Design review of a minibinder against an ASCH domain-containing protein from a Chloroflexota bacterium

Target sequence: MRALSLRQPWASMVADGRKTIETRTWRTNYRGPLAIHASARPHDDLPTGGIIAIARLYDCRLMEAADEDAACIALHEGAYAWLLADVQPVELIPCKGMLGLWTPSDEIERLAEIRVGVRFSRNHLIA

Starting binder sequence: QNAEAQRAFRAVLRGLAELAERLKRAGRSKAEIVRELRAFIEREAAGLSRQYRGALDEYVDEVEFNDDWTFEDLFPPDQ

Predicted complex (target, then binder):
Amino acid sequence: MRALSLRQPWASMVADGRKTIETRTWRTNYRGPLAIHASARPHDDLPTGGIIAIARLYDCRLMEAADEDAACIALHEGAYAWLLADVQPVELIPCKGMLGLWTPSDEIERLAEIRVGVRFSRNHLIA
Amino acid sequence: QNAEAQRAFRAVLRGLAELAERLKRAGRSKAEIVRELRAFIEREAAGLSRQYRGALDEYVDEVEFNDDWTFEDLFPPDQ
Repeated sequence: MRALSLRQPWASMVADGRKTIETRTWRTNYRGPLAIHASARPHDDLPTGGIIAIARLYDCRLMEAADEDAACIALHEGAYAWLLADVQPVELIPCKGMLGLWTPSDEIERLAEIRVGVRFSRNHLIA
Repeated sequence: QNAEAQRAFRAVLRGLAELAERLKRAGRSKAEIVRELRAFIEREAAGLSRQYRGALDEYVDEVEFNDDWTFEDLFPPDQ
């Protein structure tokens, strides 16, 4: 499972299903489970400093004007649209975020699997 | 184009992460470290787009609001 860090309120907008496209100035070939990490910066009483949802990254392409509503941001040159589906909110799993597309520790991935009831790895280890 | 901009961004990010680690090892307070990192962005990121400068500010957030930050949290490995 990979993860992507977002500031609030954008992380919660993904978790709530209001934002179904994330935008970055870079693309990825990764497809599959994507942990939505809320970065540490406070924003009202929204959860921060941890994973708050699990999504499925199913496509990554150049952003188009039609993507603006789903991305909750105006089109800007060089933006890539990261298309998200099957969003499942989870109770905050505290962990540090990183910039870019990063991999949570095995412990954090196991917690996320338990909370959504799905295994993300093909290799099943009995721990 | 985008690849060149990303390389420039990562060069600045590396400098930011190295500065943060150096100041932490020197025993500087969190407030002092954050102040120096923001000054570094003003000096070194002037040629980056607004989006890239905003991304650097998100790294400073990790230092400011996460006491357990490490160099790898600020400068993650390539994808």

No experimental affinity data underlie this review; all structures and outcomes are computed predictions.

Variant 1. Asp61→Gln removed a negative charge from helix 3 of the starting binder, which had no reliable placement on the target. The variant was predicted to engage the target less strongly than this parent sequence did. It had no reliable placement either, so contacts could not explain the loss.

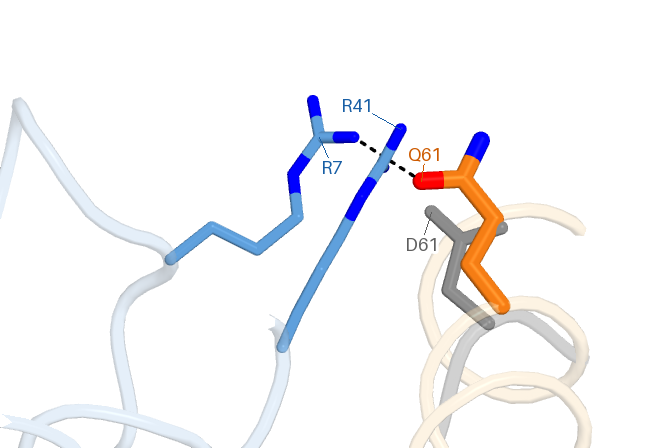
Asp61→Gln near target Arg7 and Arg41, with the old binder overlaid on the new pose (old side chain gray, new one orange, target residues blue). Throughout, dashed lines are the polar contacts of just the one model drawn; the text counts only contacts that most of the models share.

Variant 2. Glu72→Ala shortened an acidic loop residue of the binder that had no assignable contacts. The computed estimate was that binding stayed about the same. The binder still found no definite position, and the parent sequence was kept.

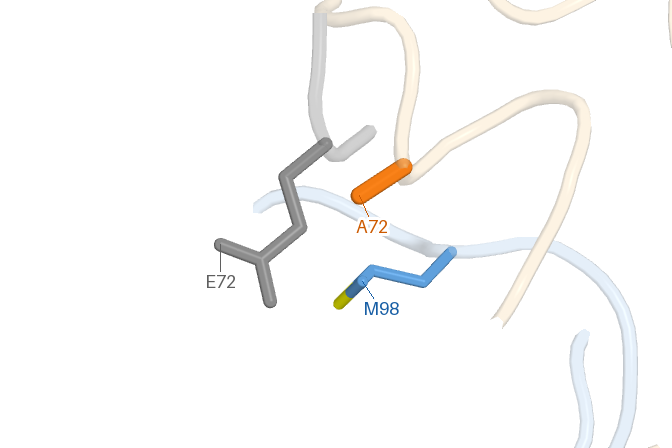
Glu72→Ala near target Met98.

Variant 3. Arg50→Ala, Gln51→Phe and Phe65→Tyr were made together in helix 3, where the parent sequence had no dependable contacts. With all three applied, predicted binding was enhanced, and they were carried forward. The binder now docked convincingly: Phe51 lay against target Thr23, Arg24, Thr25, His76 and Ala79, and Tyr65 against target Ala40, Arg41 and Pro42. Ala50 made no lasting contact. The two rings plausibly anchored the helix at separate sites, but no single mutation could be credited.

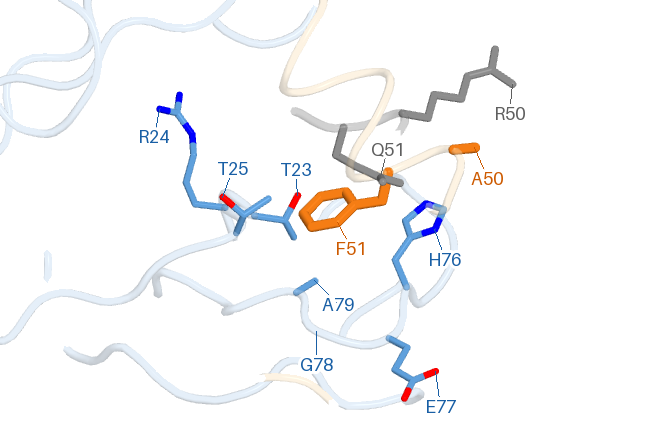
Gln51→Phe and Arg50→Ala beside target Thr23 to Thr25 and His76 to Ala79.

Variant 4. Tyr59→Leu replaced a helix 3 ring that rested on target Leu99. The consequence for complex formation was a predicted gain, and this became the parent sequence. Leu59 kept the contact, while target Lys96 gained a backbone hydrogen bond with binder Asp68 and a salt bridge with binder Asp73. Binder Arg38 also no longer sat near the like charge of target Arg41. A smaller nonpolar side chain may have let the binder settle better around Leu99.

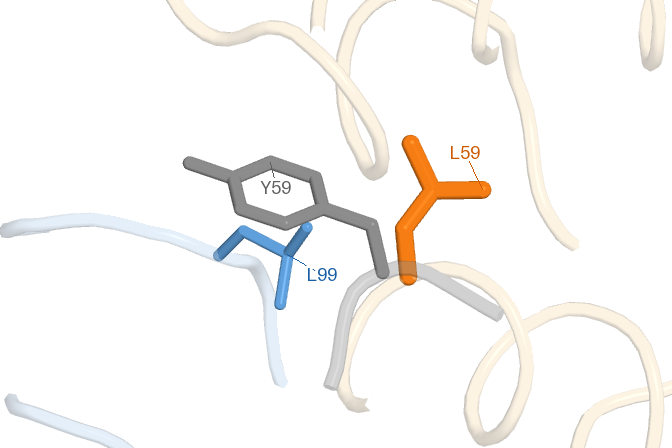
Tyr59→Leu beside target Leu99.

Variant 5. Pro76→Ser altered a binder loop residue that lay against target Met98 and Leu99. This binder was expected to bind less avidly than the parent sequence. Ser76 had no steady partner, and the loop lost both links to target Lys96 and a backbone hydrogen bond from Asp73 to target Leu99. New contacts from binder Asn2 to target Glu77 and Gly78 apparently did not compensate. Proline probably supplied both nonpolar surface and loop rigidity.

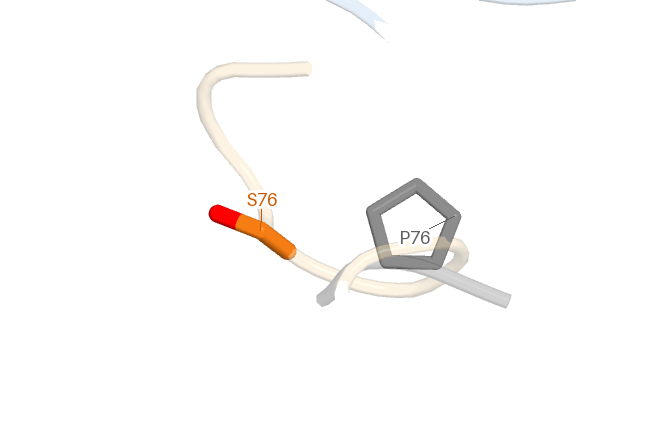
Pro76→Ser, with the old binder overlaid on the new pose and no target residue close enough to draw.

Variant 6. Ala55→Leu enlarged a helix 3 residue that only grazed target Thr25. The variant engaged the target far less strongly in the predictions than the parent sequence did. The binder no longer docked reliably, suggesting that there was too little room for leucine between the helix and the target.

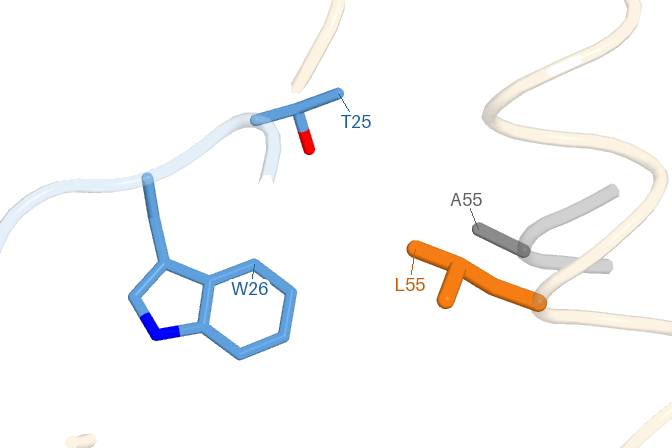
Ala55→Leu beside target Thr25 and Trp26.

Variant 7. Phe51→Glu put an acid in place of the helix 3 ring that contacted target Thr23, Arg24, Thr25, His76 and Ala79. By the computed estimate, it greatly weakened binding. No credible docking remained. Even with target Arg24 nearby, a carboxylate apparently could not replace the broad nonpolar face of phenylalanine.

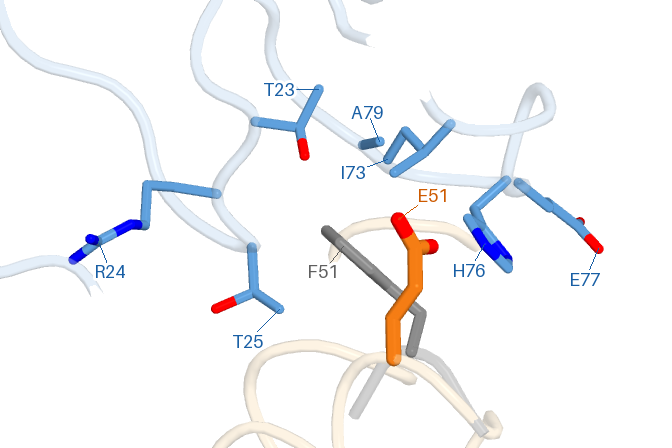
Phe51→Glu overlaid on the parent's pose, with target residues including Thr23, Arg24, Thr25, His76 and Ala79.

Variant 8. Gln79→Met changed the binder's C-terminal residue, which touched target Trp26 and Leu101. With methionine in place, modelled binding was enhanced, and the mutation was retained. Met79 nestled against target Trp26, Leu99 and Gly100, and binder Asp78 gained a salt bridge with target Arg2. A flexible, nonpolar side chain likely suited this hydrophobic patch better than an amide.

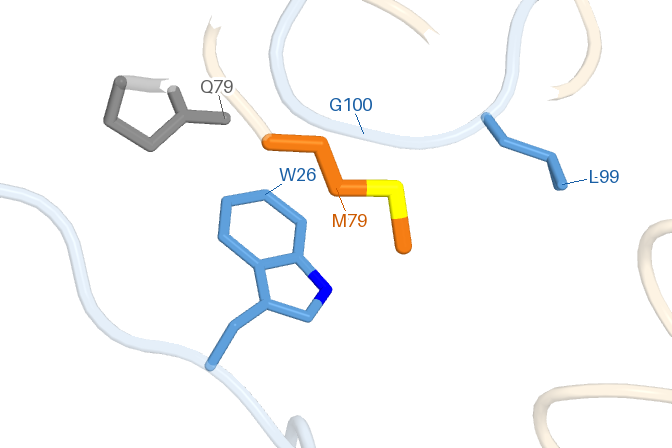
Gln79→Met beside target Trp26, Leu99 and Gly100.

Variant 9. Pro76→Ser was tried in the new parent sequence, where the loop proline rested on target Leu99. The predicted effect on complex formation was a large loss. Serine again made no stable contact. Binder Asp73 lost its bonds to target Lys96 and Leu99, and Met79 left target Trp26, although binder Leu74 now pressed on Leu99. This supported the inference that proline organized the binder's tail.

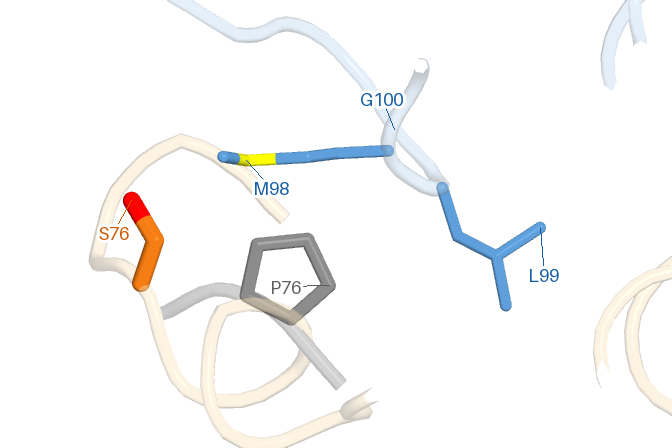
Pro76→Ser near target Met98, Leu99 and Gly100.

Variant 10. Phe71→Lys put a charge at a binder loop position with no consistent target contact. This binder was expected to bind about as avidly as the parent sequence. Lysine likewise stayed clear of the target, and the mutation was not adopted.

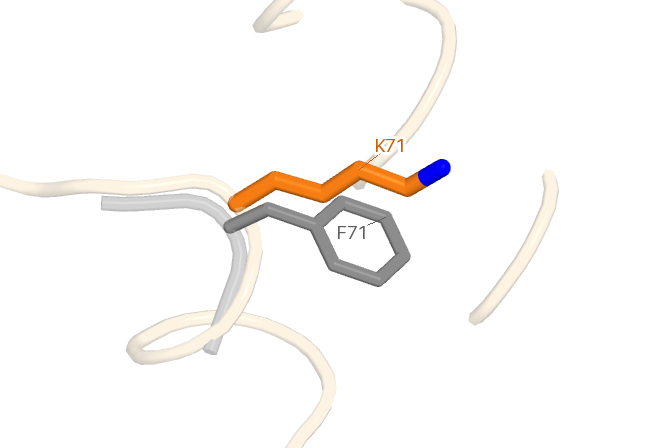
Phe71→Lys, with no target residue close enough to draw.

Variant 11. Leu74→Met changed a binder loop residue that just brushed target Leu99. The variant was computed to engage the target much less strongly than the parent sequence did. Met74 made no persistent contact. Losing so light a touch hardly explained the drop; leucine may also have supported the loop's shape.

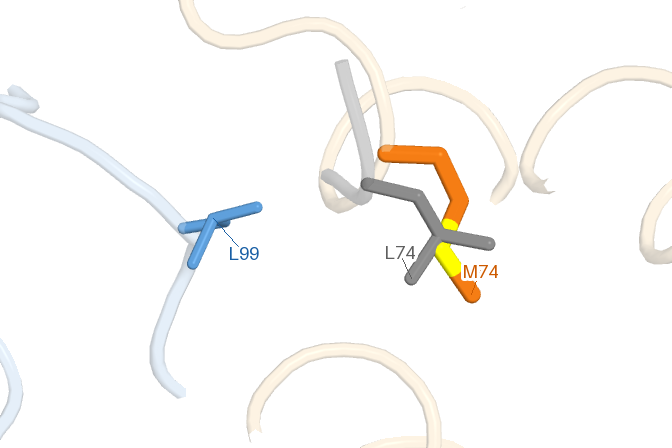
Leu74→Met near target Leu99.

Variant 12. Glu58→Ile replaced a helix 3 acid that lay against target Arg7. The prediction was that binding weakened sharply. The binder had no dependable position on the target. Removing a negative charge beside arginine was a plausible cause, perhaps compounded by isoleucine's branching close to the backbone.

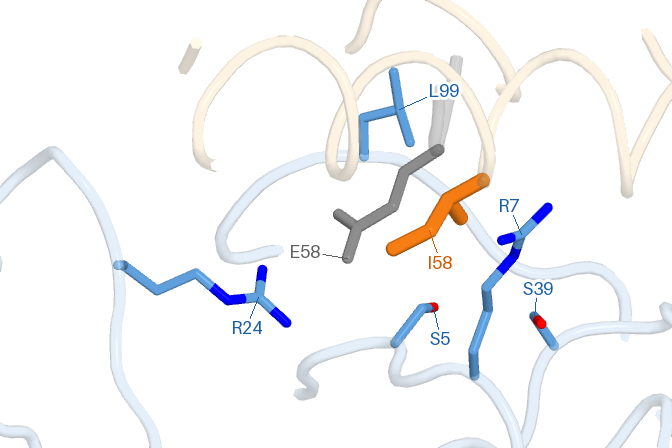
Glu58→Ile among target Ser5, Arg7, Arg24, Ser39 and Leu99.

Variant 13. Glu58→Leu replaced the same acid beside target Arg7 with a better helix former than isoleucine. With leucine there, predicted binding was greatly reduced. Leu58 only skimmed target Ser5, Leu6, Arg7 and Ser39. Binder Leu13 and Glu62 gained contacts with target Leu99 and Gly97, respectively, but Met79 left target Trp26 and binder Arg38 approached target Arg41. Together, the two replacements pointed to the lost carboxylate more than to side-chain shape.

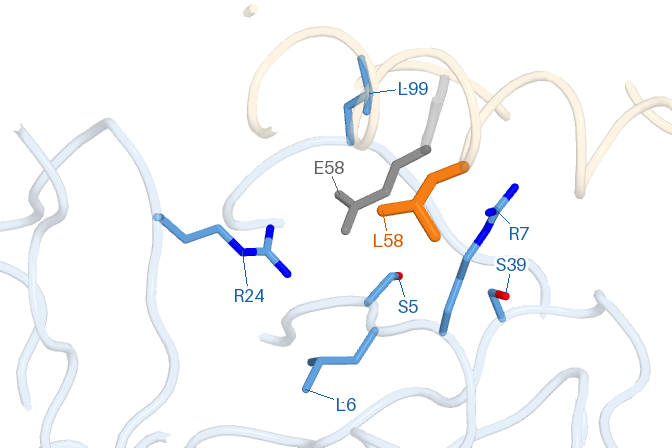
Glu58→Leu among target Ser5, Leu6, Arg7, Arg24, Ser39 and Leu99.

Variant 14. Leu59→Pro introduced proline into helix 3 at a residue resting on target Leu99. The computed consequence for complex formation was a gain, and the mutation entered the parent sequence. Pro59 still touched Leu99, binder Glu58 formed a salt bridge with target Arg24, and binder Asn2 reached target Gly78. Against that, backbone hydrogen bonds to target Arg7 and Lys96 and a contact with Met98 were lost, and binder Arg38 sat near target Arg41. Proline usually disrupts helices, but here its compact ring or a local bend may have positioned Glu58 better.

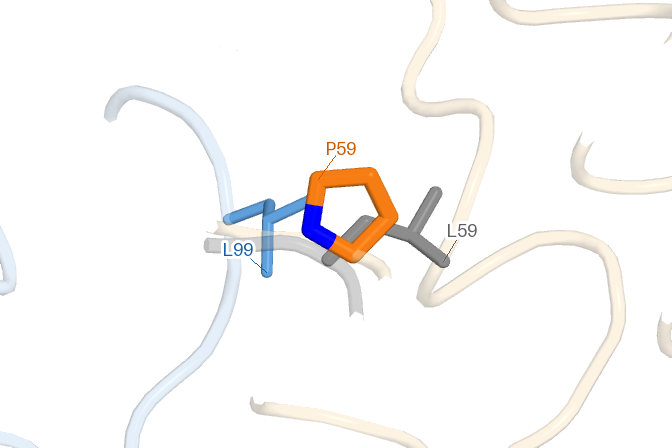
Leu59→Pro beside target Leu99.

Variant 15. Glu62→Ile made a helix 3 residue that contacted target Leu99 nonpolar. This binder was expected to bind less avidly than the parent sequence. Yet Ile62 touched both target Met98 and Leu99, binder Leu13 reached Leu99, and binder Asp68 and Asp73 regained backbone hydrogen bonds to the target. The contacts did not account for the loss.

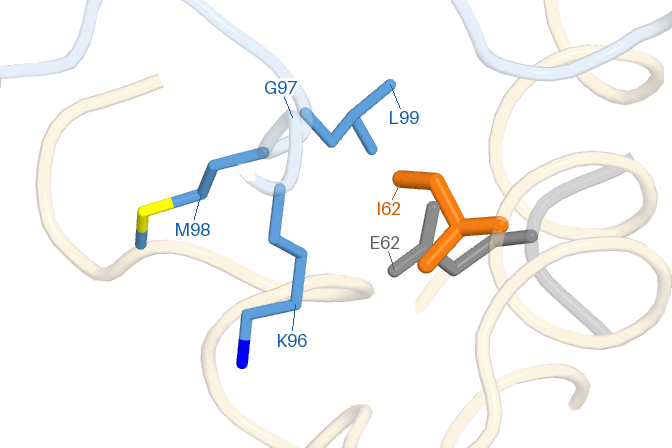
Glu62→Ile beside target Lys96, Gly97, Met98 and Leu99.

Variant 16. Phe71→Lys was tried in the Pro59 parent sequence, where the loop phenylalanine still had no regular target partner. The variant was predicted to engage the target more strongly than its parent did, and it was carried forward. Lys71 stayed off the target, so contacts offered no explanation. Given its neutral result before Pro59, any benefit was probably indirect and dependent on context.

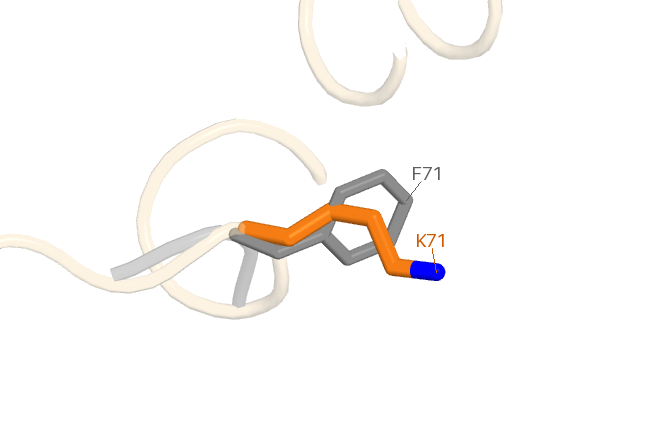
Phe71→Lys, with no target residue near enough to be shown.

Variant 17. Glu62→Ile was repeated with Lys71 present, again replacing a glutamate that lay on target Leu99. The computed estimate was that binding became far weaker. Isoleucine again touched target Met98 and Leu99, and binder Leu13, Asp68 and Asp73 gained contacts, but Asp78 came away from target Trp26. The added packing may not have repaid the loss of an acid near the target's basic residues.

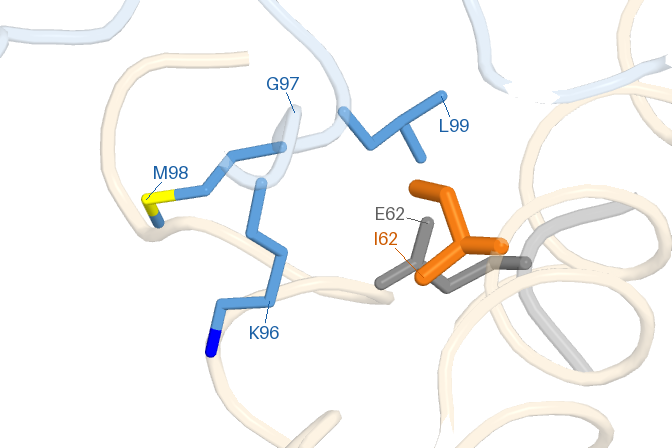
Glu62→Ile with target residues Lys96 to Leu99.

Variant 18. Glu62→Arg reversed the charge of the same helix 3 residue next to target Leu99. With arginine in place, modelled binding was reduced, and the parent sequence stood. Arg62 hydrogen-bonded to the backbone of target Gly97 but lay against the like charge of Lys96, and binder Asp78 lost its contact with target Trp26. Both replacements at this position fitted a preference for negative charge, although Glu62 itself showed no salt bridge.

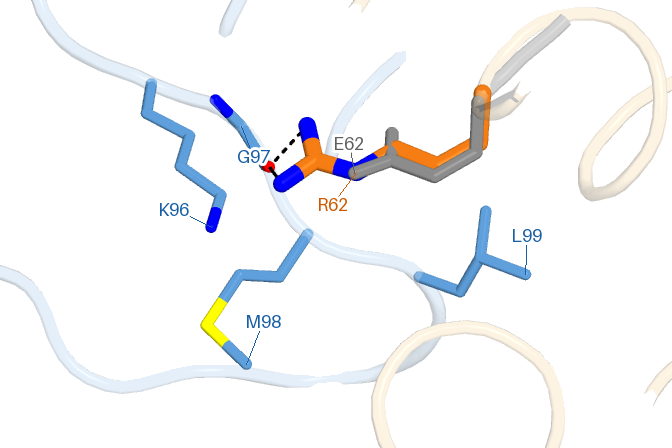
Glu62→Arg beside target Lys96, Gly97, Met98 and Leu99.

The best design was variant 16, which carried Ala50, Phe51, Pro59, Tyr65, Lys71 and Met79. It had a confidently modelled interface and was predicted to bind far better than the starting binder.

Final binder sequence: QNAEAQRAFRAVLRGLAELAERLKRAGRSKAEIVRELRAFIEREAAGLSAFYRGALDEPVDEVEYNDDWTKEDLFPPDM

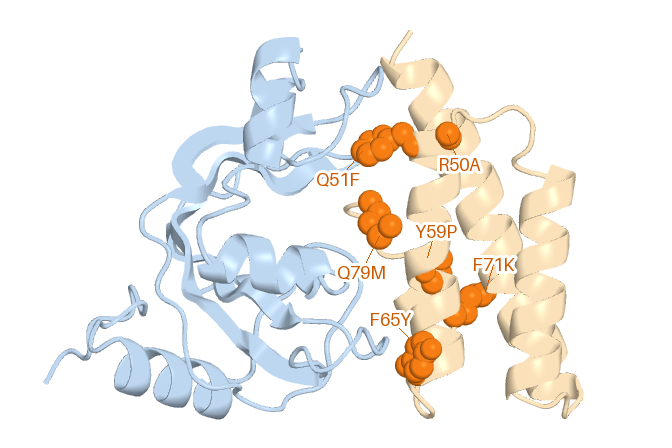
The whole final complex, with the target pale blue, the binder pale orange and side chains that differ from the start as orange spheres.

Against this target, the predictions favored a helix with aromatic residues at two separate sites. Binder Phe51 covered target Thr23 to Thr25, His76 and Ala79, with Tyr52 also on Thr25. Binder Tyr65 covered target Ala40 to Pro42, though it was never tested alone. Between the rings, acids faced the target's arginines: Asp57 paired with Arg7, Glu58 with Arg24, and Asp61 with Arg7 and Arg41. Binder Asn2 and Gln6 added hydrogen bonds to target Tyr80 and the Thr25 backbone.

The predictions also favored nonpolar packing around target Leu99 and Trp26. This came from a compact residue at binder position 59, proline at 76 and methionine at 79, with glutamate preferred at 62 and leucine at 74. Binder Asp78 touched Trp26 and hydrogen-bonded to the backbone of target Leu101. The binder changes they disfavored were an acid at 51, added bulk at 55, hydrophobic replacements for Glu58 or Glu62, a positive charge at 62 beside target Lys96, methionine at 74 and serine in place of Pro76.